Tuning a minibinder against a core-binding domain

The starting design is a 66-residue minibinder that meets its target mainly through two helices. The target is a core-binding (CB) domain-containing protein from a Calditrichota bacterium.

Target sequence: MNSYELINSYLDYLYHHQYPSQIIERRELTFNRFLKTYGELNHANIIDFMAANDFLRRRTYNLLKIDLICLLSFLRHHMLIDDSLFRQIDKEIDGF

Starting design: NEEKEELERNFKFVKKKMEELIKQGKKSEAEYIFDDAKHEFSYWEDDDDEITELVLEMLEELKKLL

Co-folded model of the target and the binder:
């Protein structure tokens, strides 16, 4: 599955589980900004995205981090990424 | 305030979803929903001590469902 398909699968999951619209819309906006800038969901691009946005207010920056971690947790839960890759990204993002 | 209301709405959603999943025998999915909620609620923990206490109480209540 390409990165667009992975993200849409996650957004569809949130929609079908009736997550609050505020959460779905926020996460969709984050992922659209990510893909517009980087084109591919991968380890290096995720780290670059977080680094490029570290000038934001702490609360706004934390929302971006949460959106990405929740996406990665979804992908791990469905065995689309390895647990070791998830833990490595989670550890590196947490260090920011 | 508006932040507490949003947090309470999210808590009610998570609690209802976890209860439904557990009733259906889908404990693994309920654990995933709980983990998602822990990440989402971490957003609120730094606002003030009252919000932090509320988040901790909410997460403890959700954990007891598992």
């Amino acid at each position: 599955m390409n990165s667009y398909e992975l993200i849409n699968s996650y957004l569809d999951y949130l929609y079908h589980h009736q997550y609050p619209s505020q959460i779905i819309e926020r996460r969709e906006l984050t992922f659209n900004r990510f893909l517009k800038t980087y084109g591919e969901l991968n380890h290096a691009n995720i780290i670059d995205f977080m680094a490029a946005n570290d000038f934001l207010r702490r609360r706004t920056y934390n929302l971006l981090k949460i959106d990405l971690i929740c996406l990665l947790s979804f992908l791990r839960h469905h065995m689309l990424i390895d647990d070791s890759l998830f833990r490595q990204i989670d550890k590196e993002i947490d260090g920011f | 305030n508006e932040e507490k209301e949003e947090l309470e709405r999210n808590f009610k959603f998570v609690k209802k979803k976890m209860e439904e999943l557990i009733k259906q025998g889908k404990k693994s999915e309920a654990e995933y929903i709980f983990d998602d909620a822990k990440h989402e609620f971490s957003y609120w923990e730094d606002d003030d001590d009252e919000i932090t206490e509320l988040v901790l109480e909410m997460l403890e209540e959700l954990k007891k469902l598992l």

On the binder's first helix, F13 rests against the target's Q18, Y19 and P20 loop, and K17 against its H17. Along the second helix, Y32, I33, H39 and Y43 pack against the target, while E29 hydrogen-bonds to it. The binder's D36, E40 and loop residue D47 form salt bridges with target arginines.

All structures and effects on binding here are computed by a prediction model, not measured in a laboratory. Each mutant carries one replacement in the binder and is compared with the incumbent, the best design so far.

Q: Would E40V help or hurt the predicted interaction?

A: Hurt. The second-helix glutamate packs against the target's I23 and forms salt bridges with its R26 and R27. Valine has no charge to offer those arginines, and the mutant cannot be placed confidently.

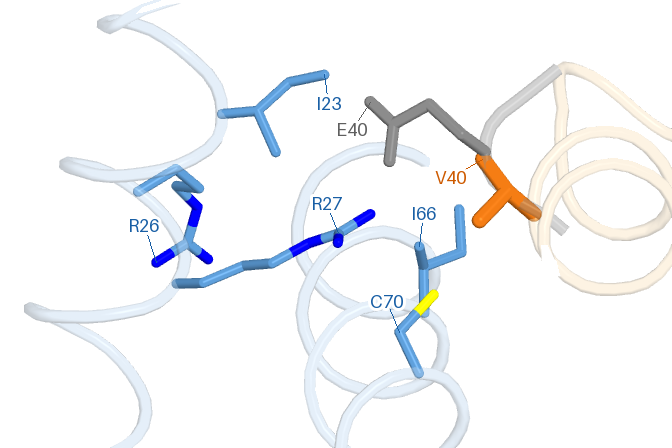
E40V near target I23, R26 and R27, with the old side chain gray, the new one orange and target residues blue. Each close-up shows one of several predicted models, with close polar atoms joined by dashes; only those that persist from model to model count as bonds in the text.

Q: Is E40D a predicted upgrade?

A: No, a downgrade. Aspartate keeps the negative charge but is one carbon shorter, and the pose is again uncertain. Meeting the target's R26 and R27 probably takes reach as well as charge.

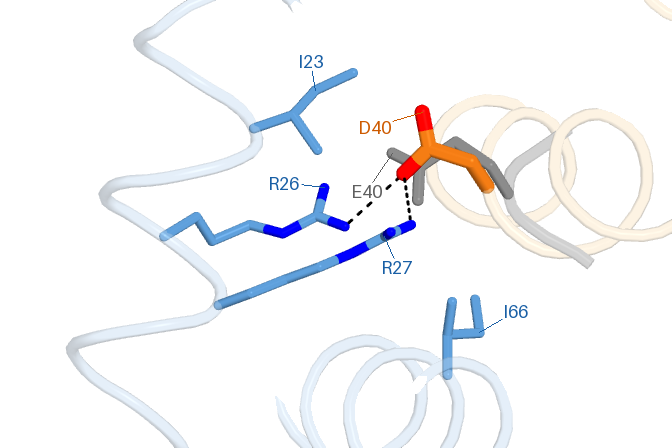
E40D near target I23, R26 and R27.

Q: Does predicted binding rise after F13M?

A: No, it falls. Phenylalanine lays a flat ring against the target's Q18, Y19 and P20. Methionine is hydrophobic but flexible, and yields no reliable pose, suggesting that shape matters at this loop.

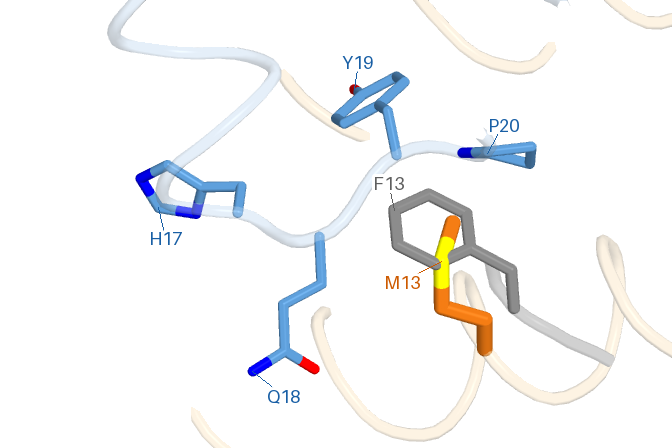
F13M beside target Q18, Y19 and P20.

Q: So if I introduce F13Q, does predicted binding go down?

A: Yes, it drops. A polar amide replaces the ring, and the binder's placement becomes doubtful. Glutamine is probably a poor partner for the nonpolar faces of the target's Y19 and P20.

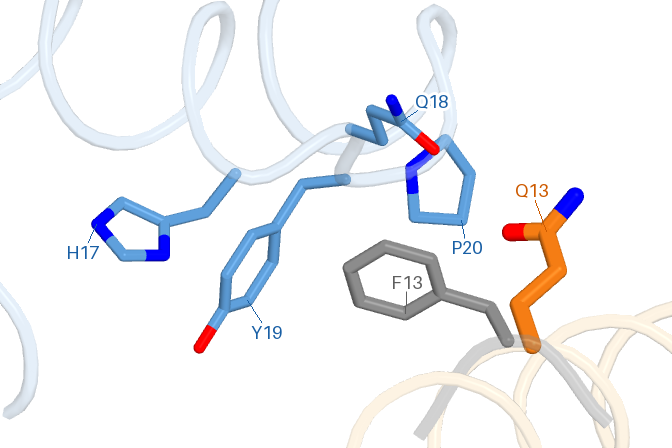
F13Q beside target Q18, Y19 and P20.

Q: How does predicted affinity change with E6Y?

A: It holds about steady, so the incumbent stays. This first-helix glutamate only grazes the target's Q22, leaving little to lose. The mutant's pose is too uncertain to say what tyrosine does.

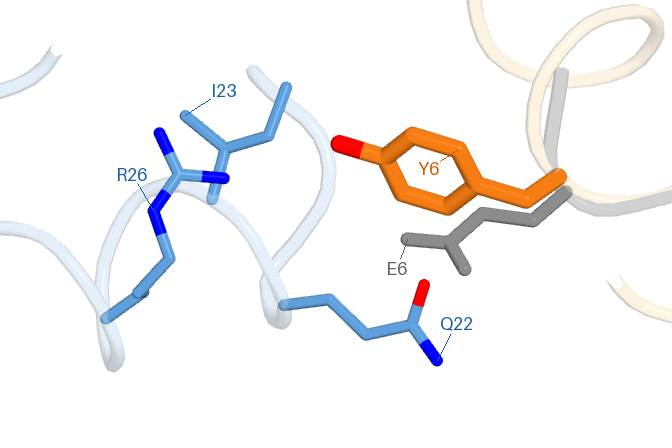
E6Y near target Q22, I23 and R26.

Q: Does D36S undermine the incumbent's predicted binding?

A: Yes, it does. The aspartate packs against and hydrogen-bonds to the target's Y19, and pairs with its R27. Serine gives no dependable pose, plausibly because it cannot supply that salt bridge.

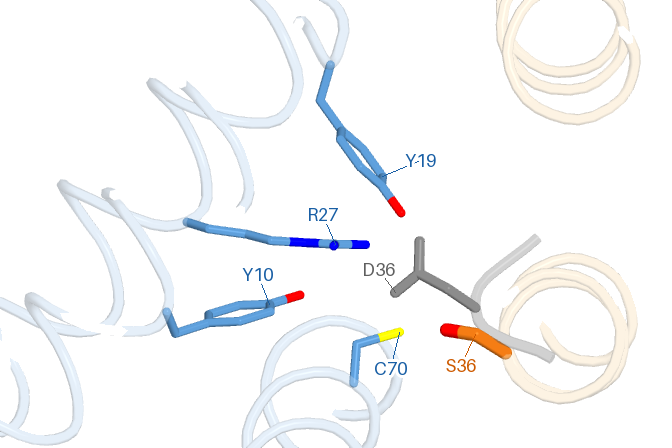
D36S among target Y10, Y19 and R27.

Q: Would N10T help or hurt the predicted interaction?

A: Neither, really, and it is not kept. The first-helix asparagine brushes the target's P20 and I23, while threonine brushes only I23. Either small, neutral side chain seems acceptable at this margin.

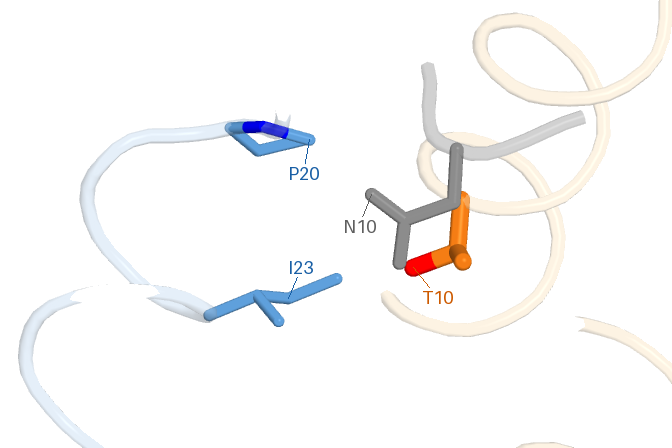
N10T near target P20 and I23.

Q: Is E40W a predicted upgrade?

A: No, a downgrade, with an unsettled pose. Tryptophan offers ample surface for the target's I23, but bulk apparently cannot replace glutamate's salt bridges to R26 and R27.

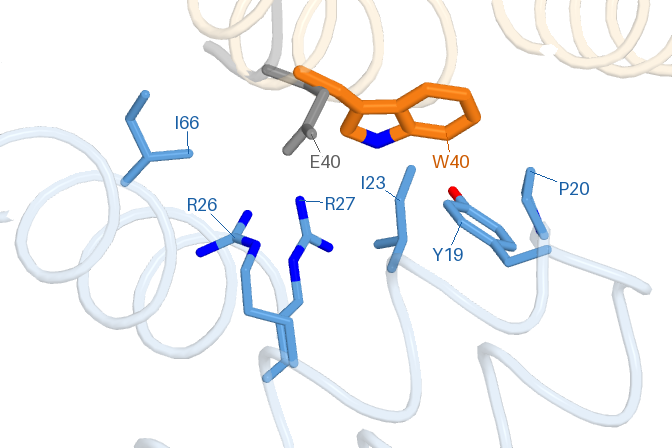
E40W near target I23, R26 and R27.

Q: Does predicted binding rise after E40A?

A: No, it falls. Alanine suits a helix but removes both the charge and the reach toward the target's arginines, and no trustworthy pose emerges. Since even a small residue does worse, crowding is unlikely to explain all the losses here.

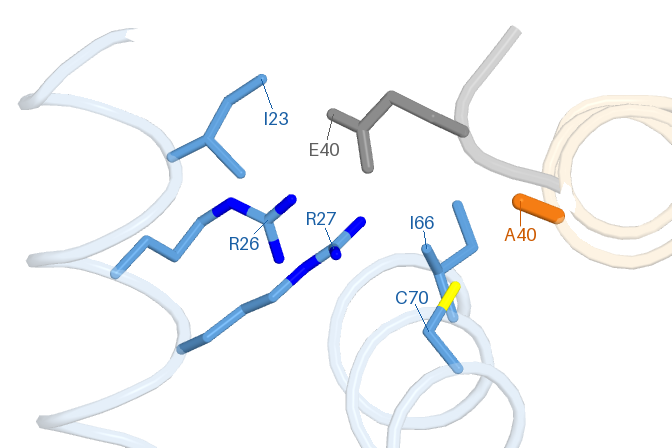
E40A near target I23, R26 and R27.

Q: So if I introduce D35Q, does predicted binding go down?

A: No, it holds roughly steady, and the incumbent remains. This second-helix aspartate makes only glancing contact with the target's R76. Its charge seems dispensable, though the mutant's placement is uncertain.

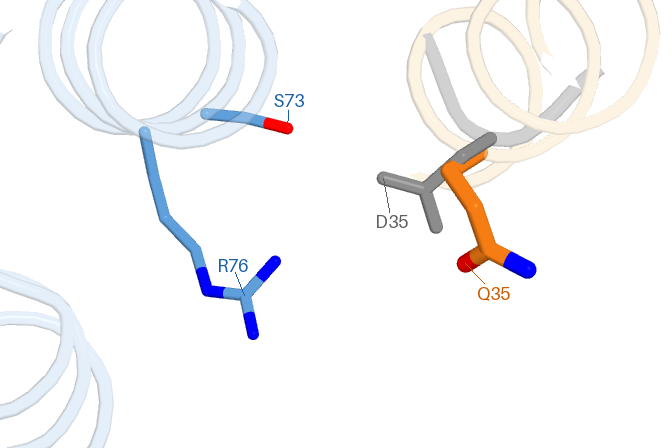
D35Q near target S73 and R76.

Q: How does predicted affinity change with Y32F?

A: It rises, and this mutant becomes the incumbent. Both rings pack against the target's Y13, S73, F74 and H77, so the contacts alone do not explain the gain. Tyrosine's hydroxyl makes no hydrogen bond to the target, and removing it may lower the cost of burying the ring.

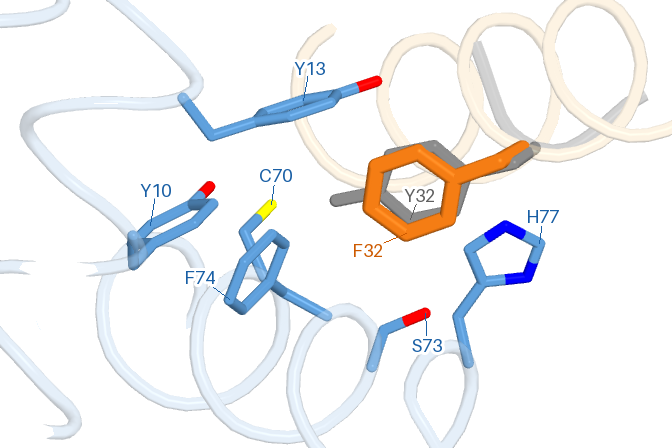
Y32F among target Y13, S73, F74 and H77.

Q: Does N10D undermine the incumbent's predicted binding?

A: Yes, it does, and the pose is unreliable. Aspartate resembles asparagine in size but brings a charge near the target's nonpolar P20 and I23. That may be why it costs something where neutral threonine does not.

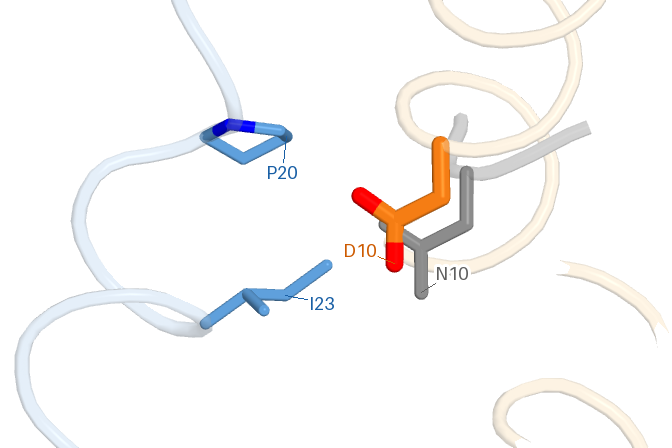
N10D near target P20 and I23.

Q: Would K17R help or hurt the predicted interaction?

A: Help, by a lot, and it joins Y32F in the incumbent. Lysine packs against the target's H17 and hydrogen-bonds to its backbone. Arginine also packs and hydrogen-bonds there, and the binder's L21 now reaches H17 too. Arginine's broad, flat tip may fit the histidine better and help seat this helix.

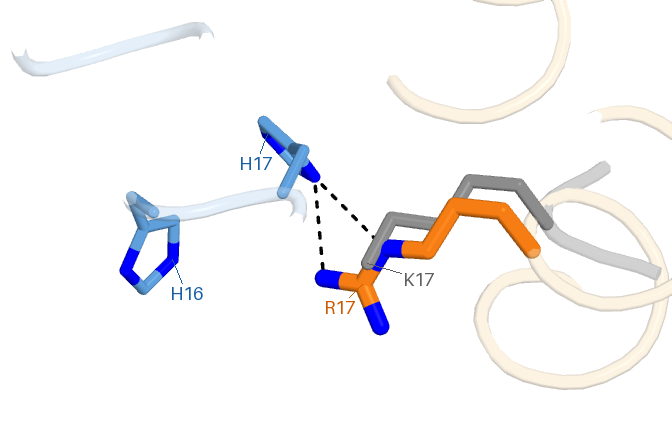
K17R beside target H16 and H17.

Q: Is D35E a predicted upgrade?

A: Yes, an upgrade, and the incumbent takes it on. Neither residue holds a steady contact with the target in this background, so the interface offers no explanation. Glutamate favors helices more than aspartate does, but so does glutamine, which brought no gain in the earlier background.

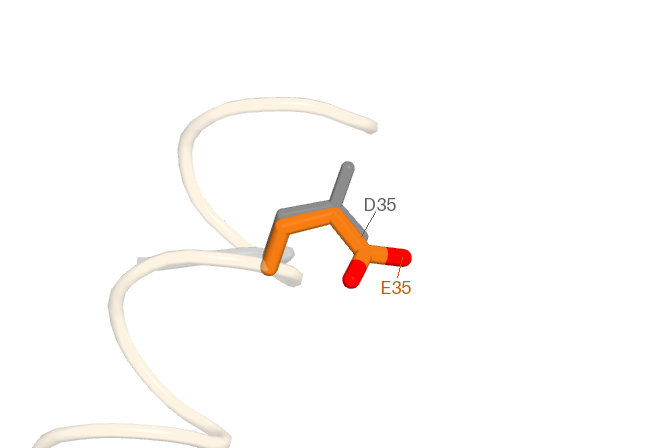
D35E, with no target residue close enough to be drawn.

Q: Does predicted binding rise after F13H?

A: No, it falls sharply, and the pose cannot be trusted. Histidine is aromatic but smaller and more polar than phenylalanine. Taken with methionine and glutamine, this suggests that the target's Q18, Y19 and P20 prefer a ring that is also hydrophobic.

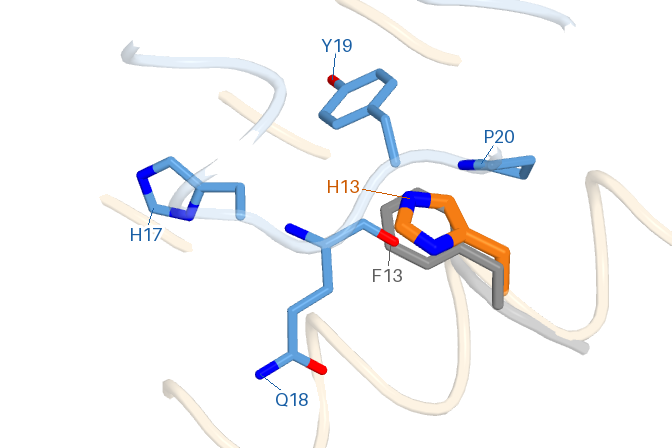
F13H beside target Q18, Y19 and P20.

Q: So if I introduce D36H, does predicted binding go down?

A: Yes, it drops steeply. In the incumbent, aspartate hydrogen-bonds to the target's Y10, packs against Y19 and pairs with R27. Histidine hydrogen-bonds to and packs against both tyrosines and touches C70, but loses the salt bridge.

Other contacts shift too. The binder's E3 and E6 pick up target R59, its H39 moves from C70 to S73, its F32 leaves S73, and its E40 leaves I23. As with serine, the missing negative charge is the likely problem, and the new contacts do not make up for it.

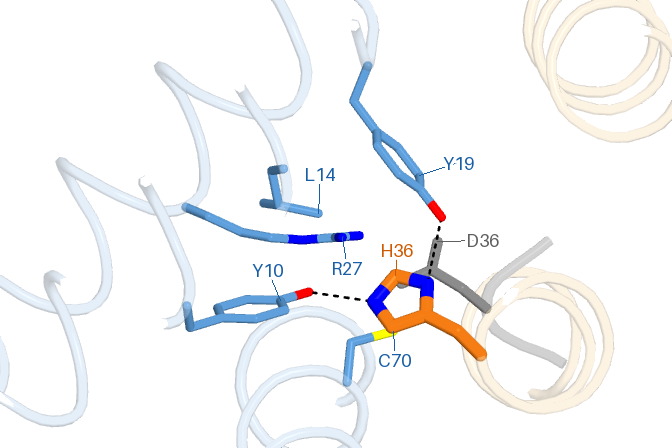
D36H among target Y10, Y19, R27 and C70.

Q: How does predicted affinity change with R17L?

A: It falls. Leucine still packs against the target's H17 but cannot hydrogen-bond to it. The binder's L21 loses H17 and its D36 stops packing against Y19, while its E29 and I33 gain contact with target Y13. Packing alone seems insufficient at this position.

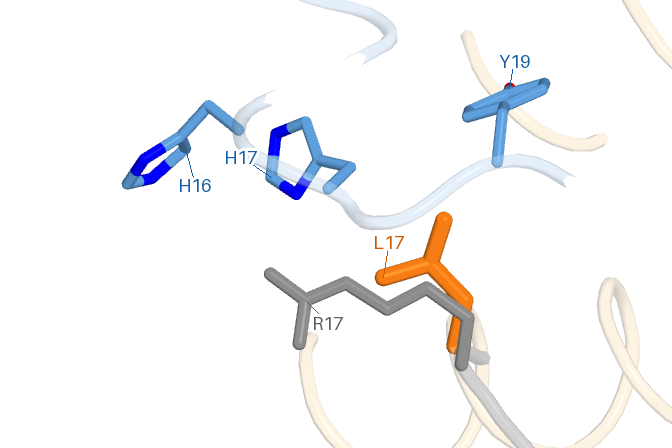
R17L near target H16, H17 and Y19.

Q: Does Y43F undermine the incumbent's predicted binding?

A: No, it keeps pace, though tyrosine stays. Phenylalanine preserves the second helix's packing against the target's R59 and L63 while giving up the hydrogen bond to R59. The hydroxyl appears to add little.

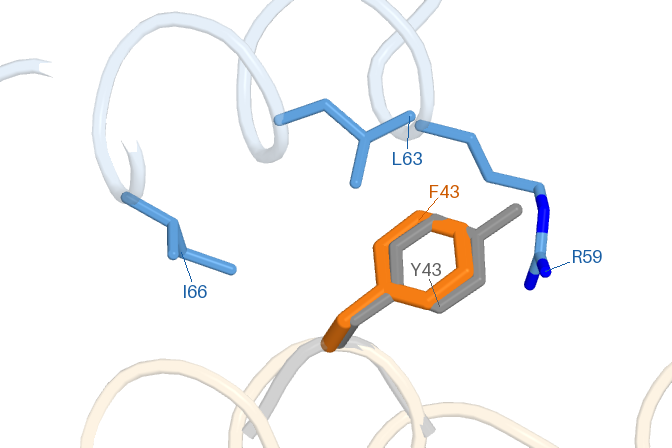
Y43F beside target R59 and L63.

Q: Would R17Y help or hurt the predicted interaction?

A: Hurt, badly, and the binder has no confident placement. Tyrosine can both pack and hydrogen-bond, but its stiff ring probably cannot meet the target's H17 as flexible, positively charged arginine does.

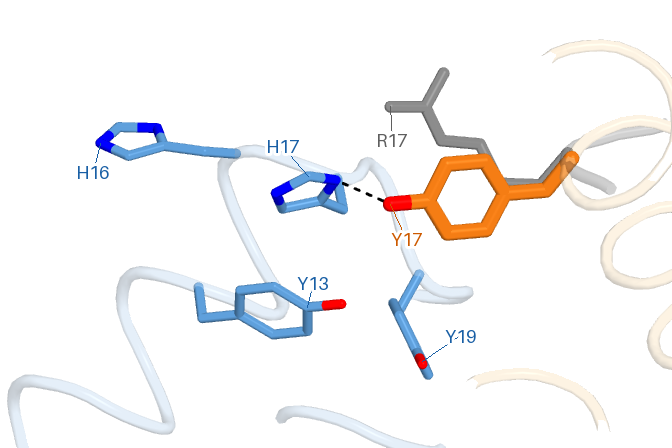
R17Y near target Y13, H16, H17 and Y19.

The best design overall carries Y32F, K17R and D35E. It is predicted to bind far better than the start, with a confidently modelled interface.

Final design: NEEKEELERNFKFVKKRMEELIKQGKKSEAEFIFEDAKHEFSYWEDDDDEITELVLEMLEELKKLL

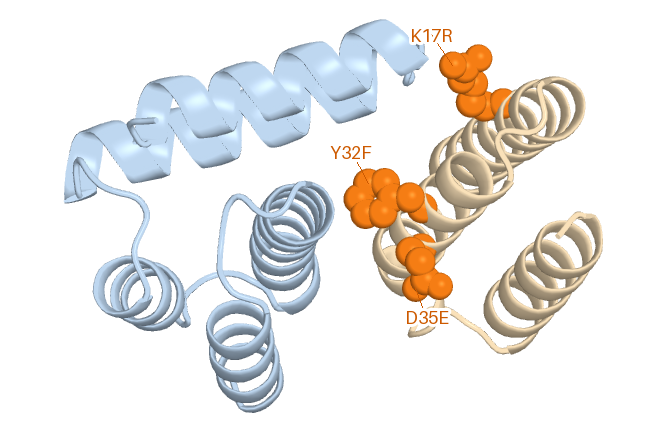
The final complex, with the target pale blue, the binder pale orange and the side chains that differ from the start as orange spheres.

The predictions favor acidic side chains facing this target's arginines: aspartate at binder position 36 for R27, and the longer glutamate at 40 for R26 and R27. The binder's E3 and D47 also pair with target R59, and its D46 with R58, though these positions are untested.

They also favor hydrophobic rings, with phenylalanine at 13 against the target's loop and at 32 against its Y13, S73, F74 and H77. Either tyrosine or phenylalanine serves at 43. Arginine is the preferred residue at 17, meeting the target's H17 alongside the binder's L21 and I33. Glutamate is favored at 35 for reasons the contacts leave open.

The changes to avoid, according to the predictions, are removing the charge at 36 or 40, shortening the acid at 40, putting a flexible or polar residue at 13, using leucine or tyrosine at 17, and placing aspartate at 10 beside the target's nonpolar P20 and I23.